A minibinder against an XRE family transcriptional regulator

The starting design is a 92-residue helical minibinder that lays its first helix across an XRE family transcriptional regulator. All structures here are computational models, and the effects on binding are predicted from them, not measured experimentally.

Target sequence: MTMMHSPPHPGEVLKELYLEPLNLTITEAAKGLQIARKTLSMLVNCHAGVSAEMALKLAKAFNTTPESWLNMQQQYSLWESERAVDTSQIRTFSWPHNENEHRA

Starting binder: MSEAERRRLLRRRIKKLLRILNLAIWIAKNVSGIPDEELEPFKQTFEKYGSIIDAAEANGIELSTEYLEEIIRALEEAIRELRELIAAAERQ

Backbone model:
């Protein structure tokens, strides 16, 4: 078993670090968060990400910050996308110079 | 429940606690900005018990029920302490 080198999905963090230690079922937590059970279940099962609205609710419920939840989501999303998205063919656009070049 | 079955359940719980501690260390460092110096005891705890469990499985060594329970208590305490540290950092 080795130290983590990749970002976890925020749903796993919510489940393992908050819901389970507090003995909260998805049903109880969804009620307290004032969201549909299905919405919370999708997040906990890592089938949905953390929106800004969700981040505000989680921060209030668990005495964290919305920024920390959104940071988790951003790190996970970038890590996942870097493994899936090939950028080798993406053209890098140059900033223009102040140049009045005319056809030679 | 047989003693062998009980030890299997305890080992499964230890692996889950090790995964939780791993998650908490990652969050503490990369999201909460807690310095490596403060995280070192938790990293050492993770590496110690992870190595013990991995070595026992690899070599067919049977750890006693009492020792497995001791590991569980140590991991639970480490997780609790680290969660408190994360919570304190979030309030900053």
């Amino acid at each position: 078993m080795t130290m983590m080198h990749s970002p976890p999905h925020p749903g796993e963090v919510l489940k393992e670090l908050y819901l389970e230690p507090l003995n909260l079922t998805i049903t109880e937590a969804a009620k307290g968060l004032q969201i549909a059970r299905k919405t919370l279940s999708m997040l906990v099962n890592c089938h949905a990400g953390v929106s800004a609205e969700m981040a505000l609710k989680l921060a209030k419920a668990f005495n964290t910050t919305p920024e920390s939840w959104l940071n988790m989501q951003q790190q996970y999303s970038l890590w996942e996308s870097e493994r899936a998205v090939d950028t080798s063919q993406i053209r890098t656009f140059s900033w223009p110079h102040n140049e009045n070049e005319h056809r030679a | 429940m047989s003693e062998a079955e009980r030890r299997r359940l305890l080992r499964r719980r230890i692996k889950k606690l090790l995964r939780i501690l791993n998650l908490a260390i990652w969050i503490a460092k990369n999201v909460s900005g807690i310095p490596d110096e403060e995280l070192e005891p938790f990293k050492q705890t993770f590496e110690k018990y992870g190595s013990i469990i991995d070595a026992a499985e690899a070599n067919g060594i049977e750890l006693s029920t009492e020792y497995l329970e001791e590991i569980i208590r140590a991991l639970e305490e480490a997780i609790r302490e680290l969660r408190e540290l994360i919570a304190a950092a979030e309030r900053q």

At the center, binder L23, W26, I27 and V31 cover a surface that includes target M4, P7, P8, V13 and M72. On one side, binder N22, F46 and D54 hold the target's N-terminal tail. On another, binder K16 pairs with target E20, on an acidic helix that also carries E12 and E16. From the third helix, binder R83 reaches the backbone of target L17, and binder E90 meets target T64, T65 and S68.

The first mutant combines I20→R with E47→Y in the binder, and the modelled interaction gets stronger. Isoleucine only grazes target E16 and L17, whereas arginine lies along both, reaches P21, hydrogen-bonds to the E16 backbone and forms salt bridges with E16 and E20. The tyrosine, on the second helix, settles against target M3. Either could contribute, and both are carried forward.

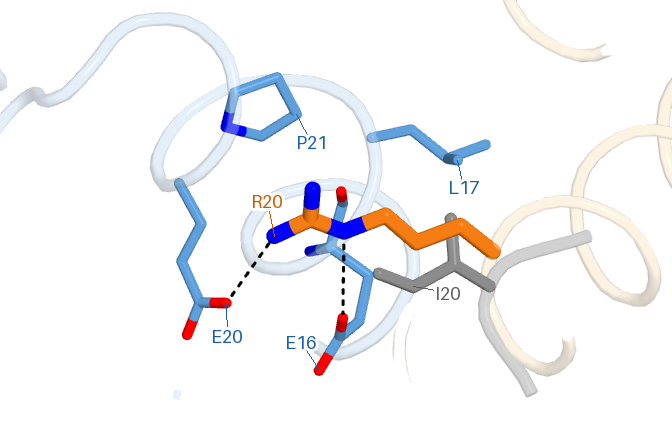
I20→R beside target E16, L17, E20 and P21, with the old side chain gray, the new one orange and target residues blue. Dashes in these pictures mark polar contacts in a single prediction; the text goes by what most predictions agree on, which may be fewer bonds.

With N22→D, the ranking hardly moves. Aspartate keeps asparagine's contacts with target M3 and M4, including the hydrogen bond to the M4 backbone, but drops the bond to the T2 backbone. That bond seems dispensable, though with no gain N22 stays.

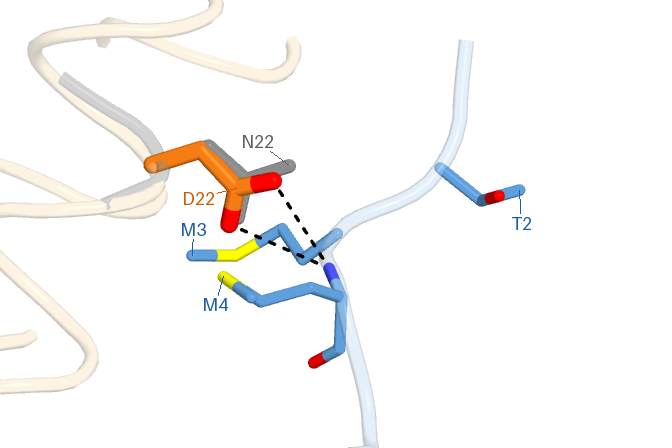
N22→D beside target T2, M3 and M4.

Making F46→Q and G50→K together on the second helix lowers predicted affinity sharply. The phenylalanine rests on target M1, T2 and M3, while neither new side chain keeps a lasting contact, and binder K15 and L18 lose M1 too. Removing a hydrophobic support for the tail is a plausible cause, but the lysine may share the blame.

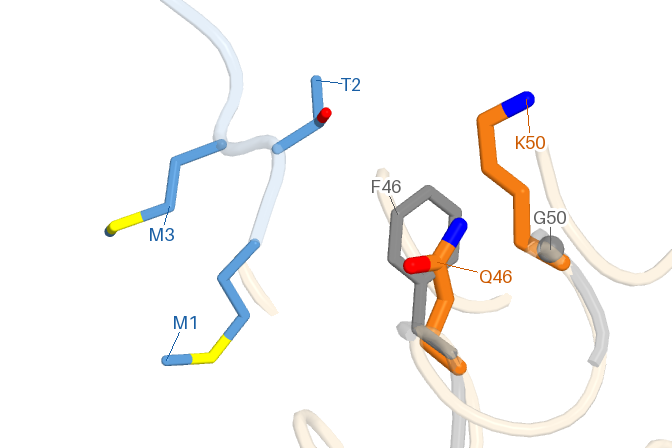
F46→Q and G50→K with target M1, T2 and M3.

R20→S ranks worse than the best design so far. Serine only brushes target E16 and L17, giving up arginine's salt bridges and backbone hydrogen bond. A short, neutral side chain probably cannot span this acidic patch.

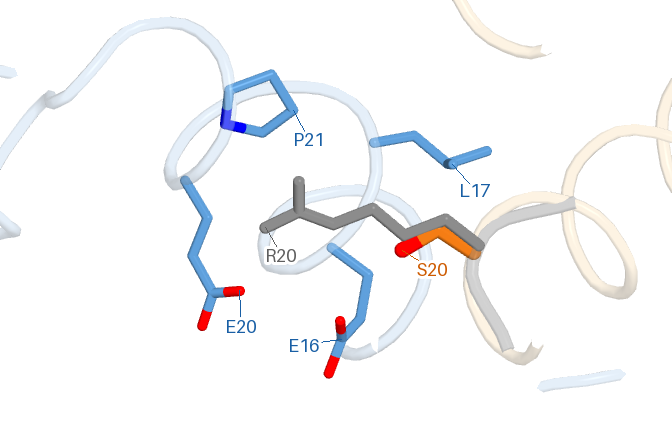
R20→S with target E16, L17, E20 and P21.

A mutant carrying V31→S and E90→N is much less likely to bind, by the model. Valine's packing against target S68, N71 and M72 gives way to glancing contacts with S68 and Q75, and asparagine loses glutamate's hydrogen bonds to target T65 and S68. Two neighboring holds loosen at once, so their costs cannot be separated.

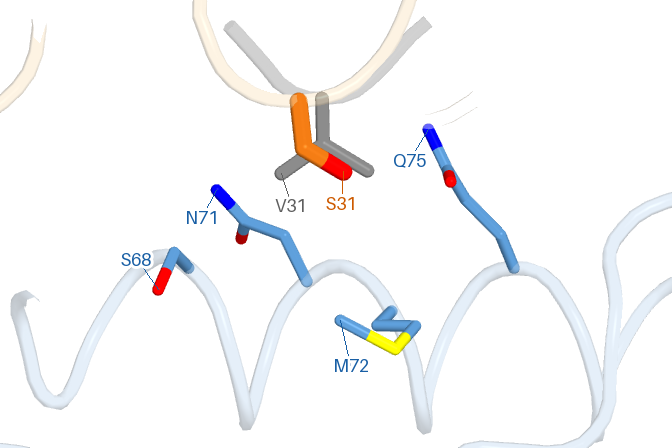
V31→S with target S68, N71, M72 and Q75.

D54→W with E90→L weakens the modelled interaction. Tryptophan forfeits aspartate's hydrogen bond to the target M1 backbone and finds no replacement. Leucine trades the bonds to target T65 and S68 for packing against T64. The added hydrophobic bulk apparently fails to repay the polar contacts lost.

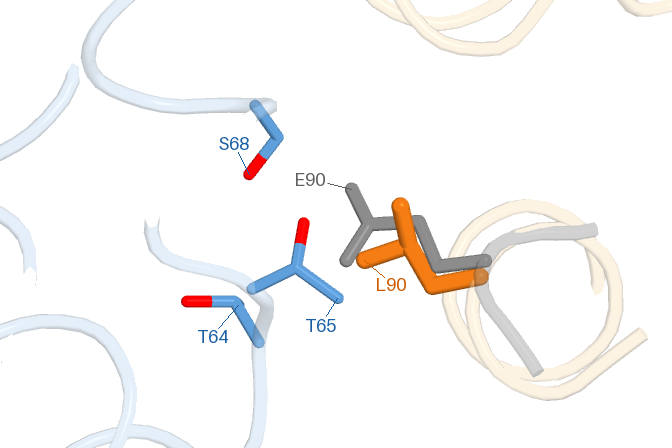
E90→L with target T64, T65 and S68.

The reversion R20→I underperforms badly in silico. Isoleucine touches target E16 but offers neither charge nor a side-chain hydrogen bond. Because binder Y47 remains, this isolates position 20 and points to arginine as the main source of the earlier gain.

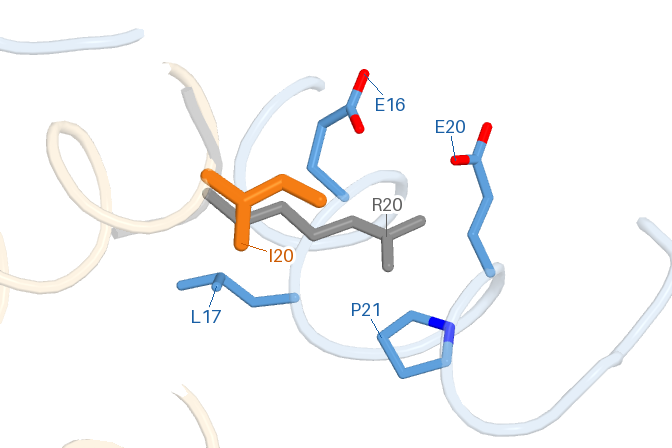
R20→I with target E16, L17, E20 and P21.

With N22→E and G50→A, predicted affinity is higher. Glutamate contacts target M3 and M4 much as aspartate did, and alanine, like glycine, only grazes target M1. Binder Y47 picks up M1 as binder K15 and L18 release it. These contacts do not clearly explain the gain. Both substitutions are kept.

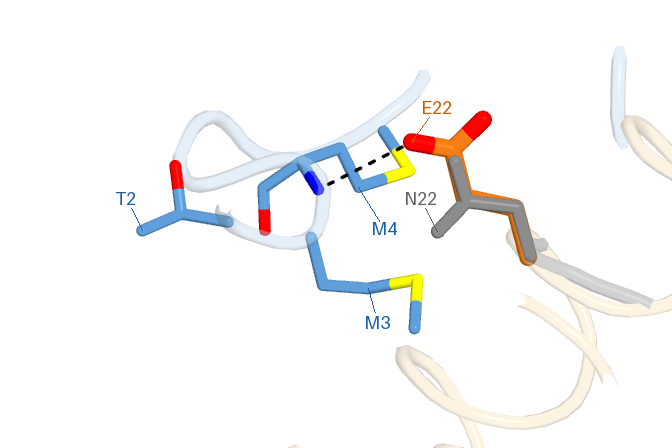
N22→E beside target T2, M3 and M4.

W26→L ranks far worse. Tryptophan spreads across target M4, P7, P8 and Q75, while leucine reaches only P8. Proline rings stack well against aromatic faces, so the site probably needs a broad, flat surface as well as hydrophobicity.

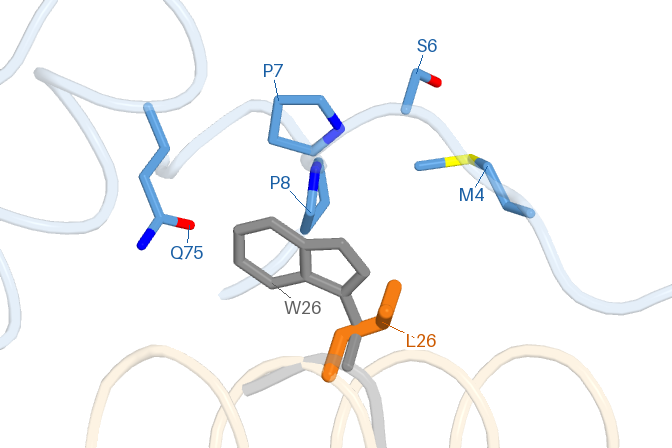
W26→L with target M4, S6, P7, P8 and Q75.

When W26→Y accompanies V31→T, the modelled interaction gets much weaker. Tyrosine retains target M4, P7 and P8 and hydrogen-bonds to Q75, while threonine keeps target S68 but loses N71. The contact changes look modest for such a drop, which could reflect the smaller ring, the more polar residue at 31, or both.

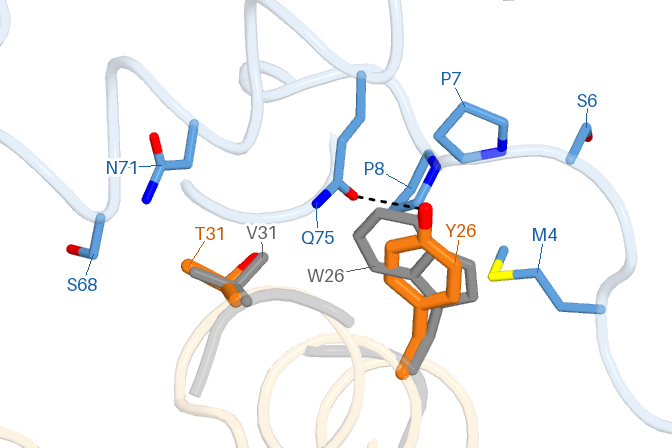
W26→Y and V31→T with target M4, S6, P7, P8, S68, N71 and Q75.

R20→L together with R83→M gives far lower predicted affinity. Leucine sits against target E16 and L17, and methionine against target L17 and Y18, but both arginines' hydrogen bonds to the target backbone disappear, along with the salt bridges from position 20. Packing alone seems a poor replacement here.

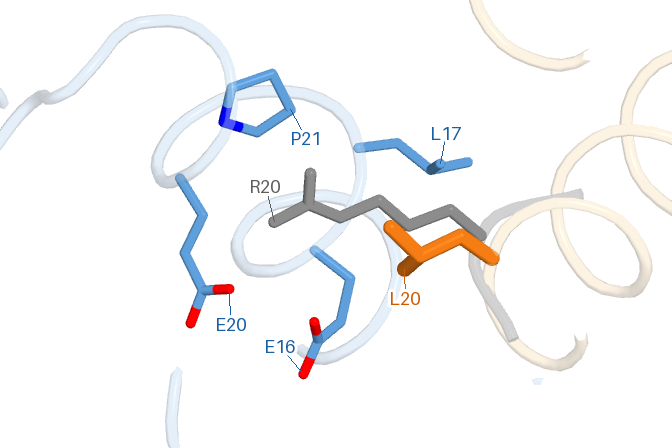
R20→L with target E16, L17, E20 and P21.

A24→L outperforms the best design so far in silico and is carried forward. Alanine, on the first helix, scarcely reaches target L17, whereas leucine packs against it, probably filling spare space. The gain comes even though binder R20 loses its salt bridge to target E16.

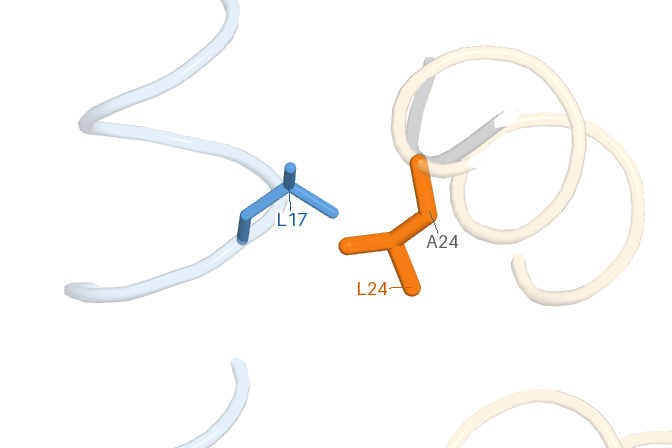
A24→L beside target L17.

Combining I25→L and Y47→D leaves predicted affinity about level. Both positions lose contact with target M3, which suggests that this methionine has more binder neighbors than it needs. Neither substitution is kept.

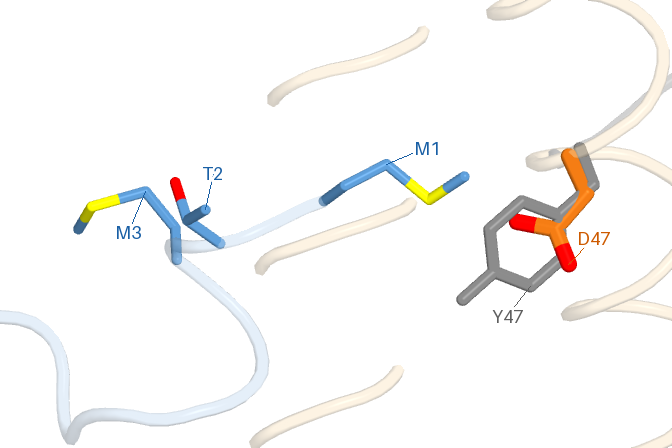
Y47→D with target M1, T2 and M3.

Y47→I ranks about the same and is set aside. Isoleucine only skims target M3, and binder E22 and K43 also slip off it, again without evident cost.

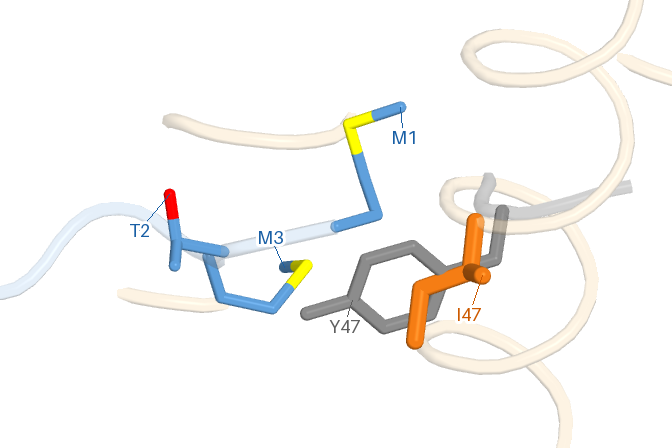
Y47→I with target M1, T2 and M3.

Restoring glutamate with Y47→E makes little difference to the modelled interaction. The contact with target M3 vanishes, while binder L18, F46 and D54 gain contacts along the tail, perhaps compensating. Tyrosine stays, though it appears to contribute little.

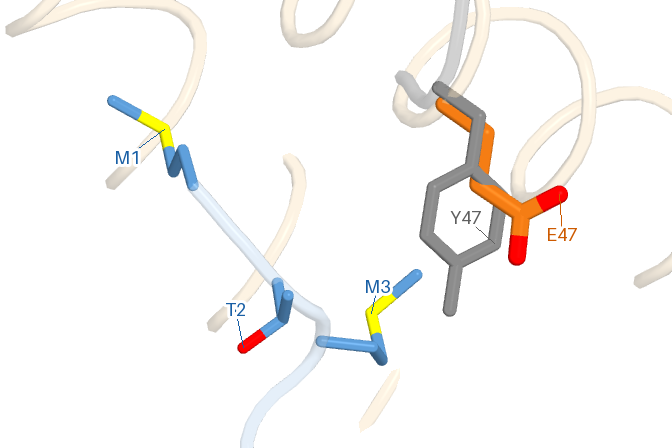
Y47→E with target M1, T2 and M3.

R20→L on its own makes the design far less likely to bind, by the model. Leucine lies against target E16 and L17 but loses the E20 salt bridge, the E16 backbone bond and the P21 contact. Replacing this arginine is thus costly even with binder R83 intact.

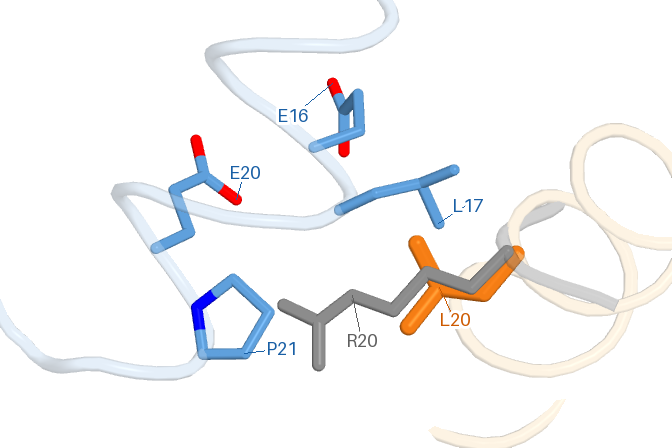
R20→L beside target E16, L17, E20 and P21.

E90→D leaves the ranking essentially unchanged and is not kept. In this background glutamate only grazes target T64, T65 and S68, so the shorter aspartate probably has little to lose by falling out of reach.

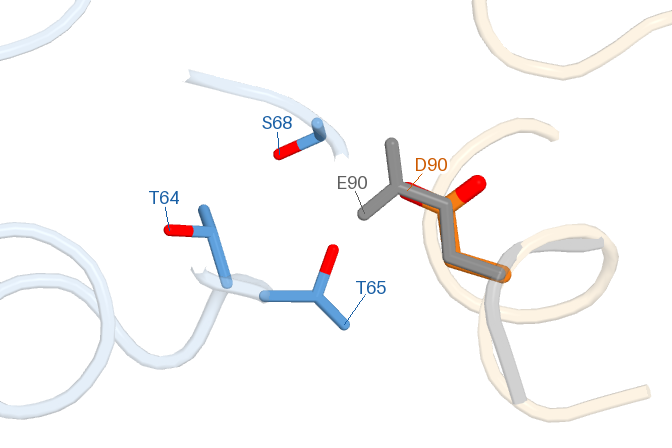
E90→D with target T64, T65 and S68.

The best design overall carries I20→R, N22→E, A24→L, E47→Y and G50→A. It ranks far better than the start, and its interface is predicted with confidence.

Final binder: MSEAERRRLLRRRIKKLLRRLELLIWIAKNVSGIPDEELEPFKQTFYKYASIIDAAEANGIELSTEYLEEIIRALEEAIRELRELIAAAERQ

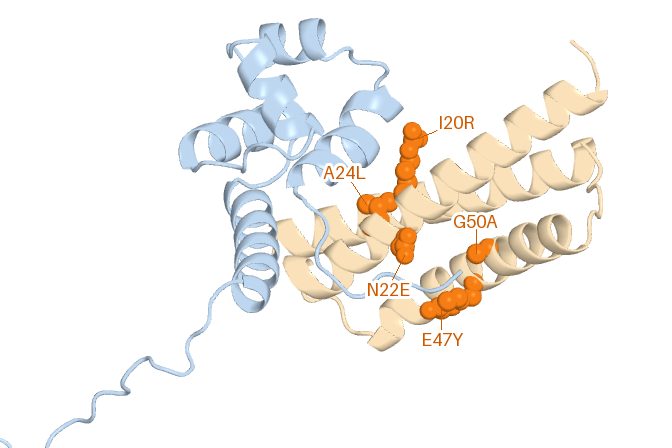
The final complex, with the target pale blue, the binder pale orange and side chains that differ from the start as orange spheres.

The predictions favor an interface carried by the binder's first helix. They call for arginine at 20 against the target's acidic helix, leucine at 24 on target L17, and tryptophan at 26 over target P7 and P8, with binder L23 and I27 packing alongside. Hydrophobic V31 and F46 and hydrogen-bonding D54 on the binder also look worth keeping, although that evidence comes only from paired substitutions. Binder position 22 accepts an amide or acid that bonds to the target M4 backbone, and position 47 tolerates varied chemistry. The changes to avoid, by the model, are a short or aliphatic residue at 20 and a smaller side chain at 26.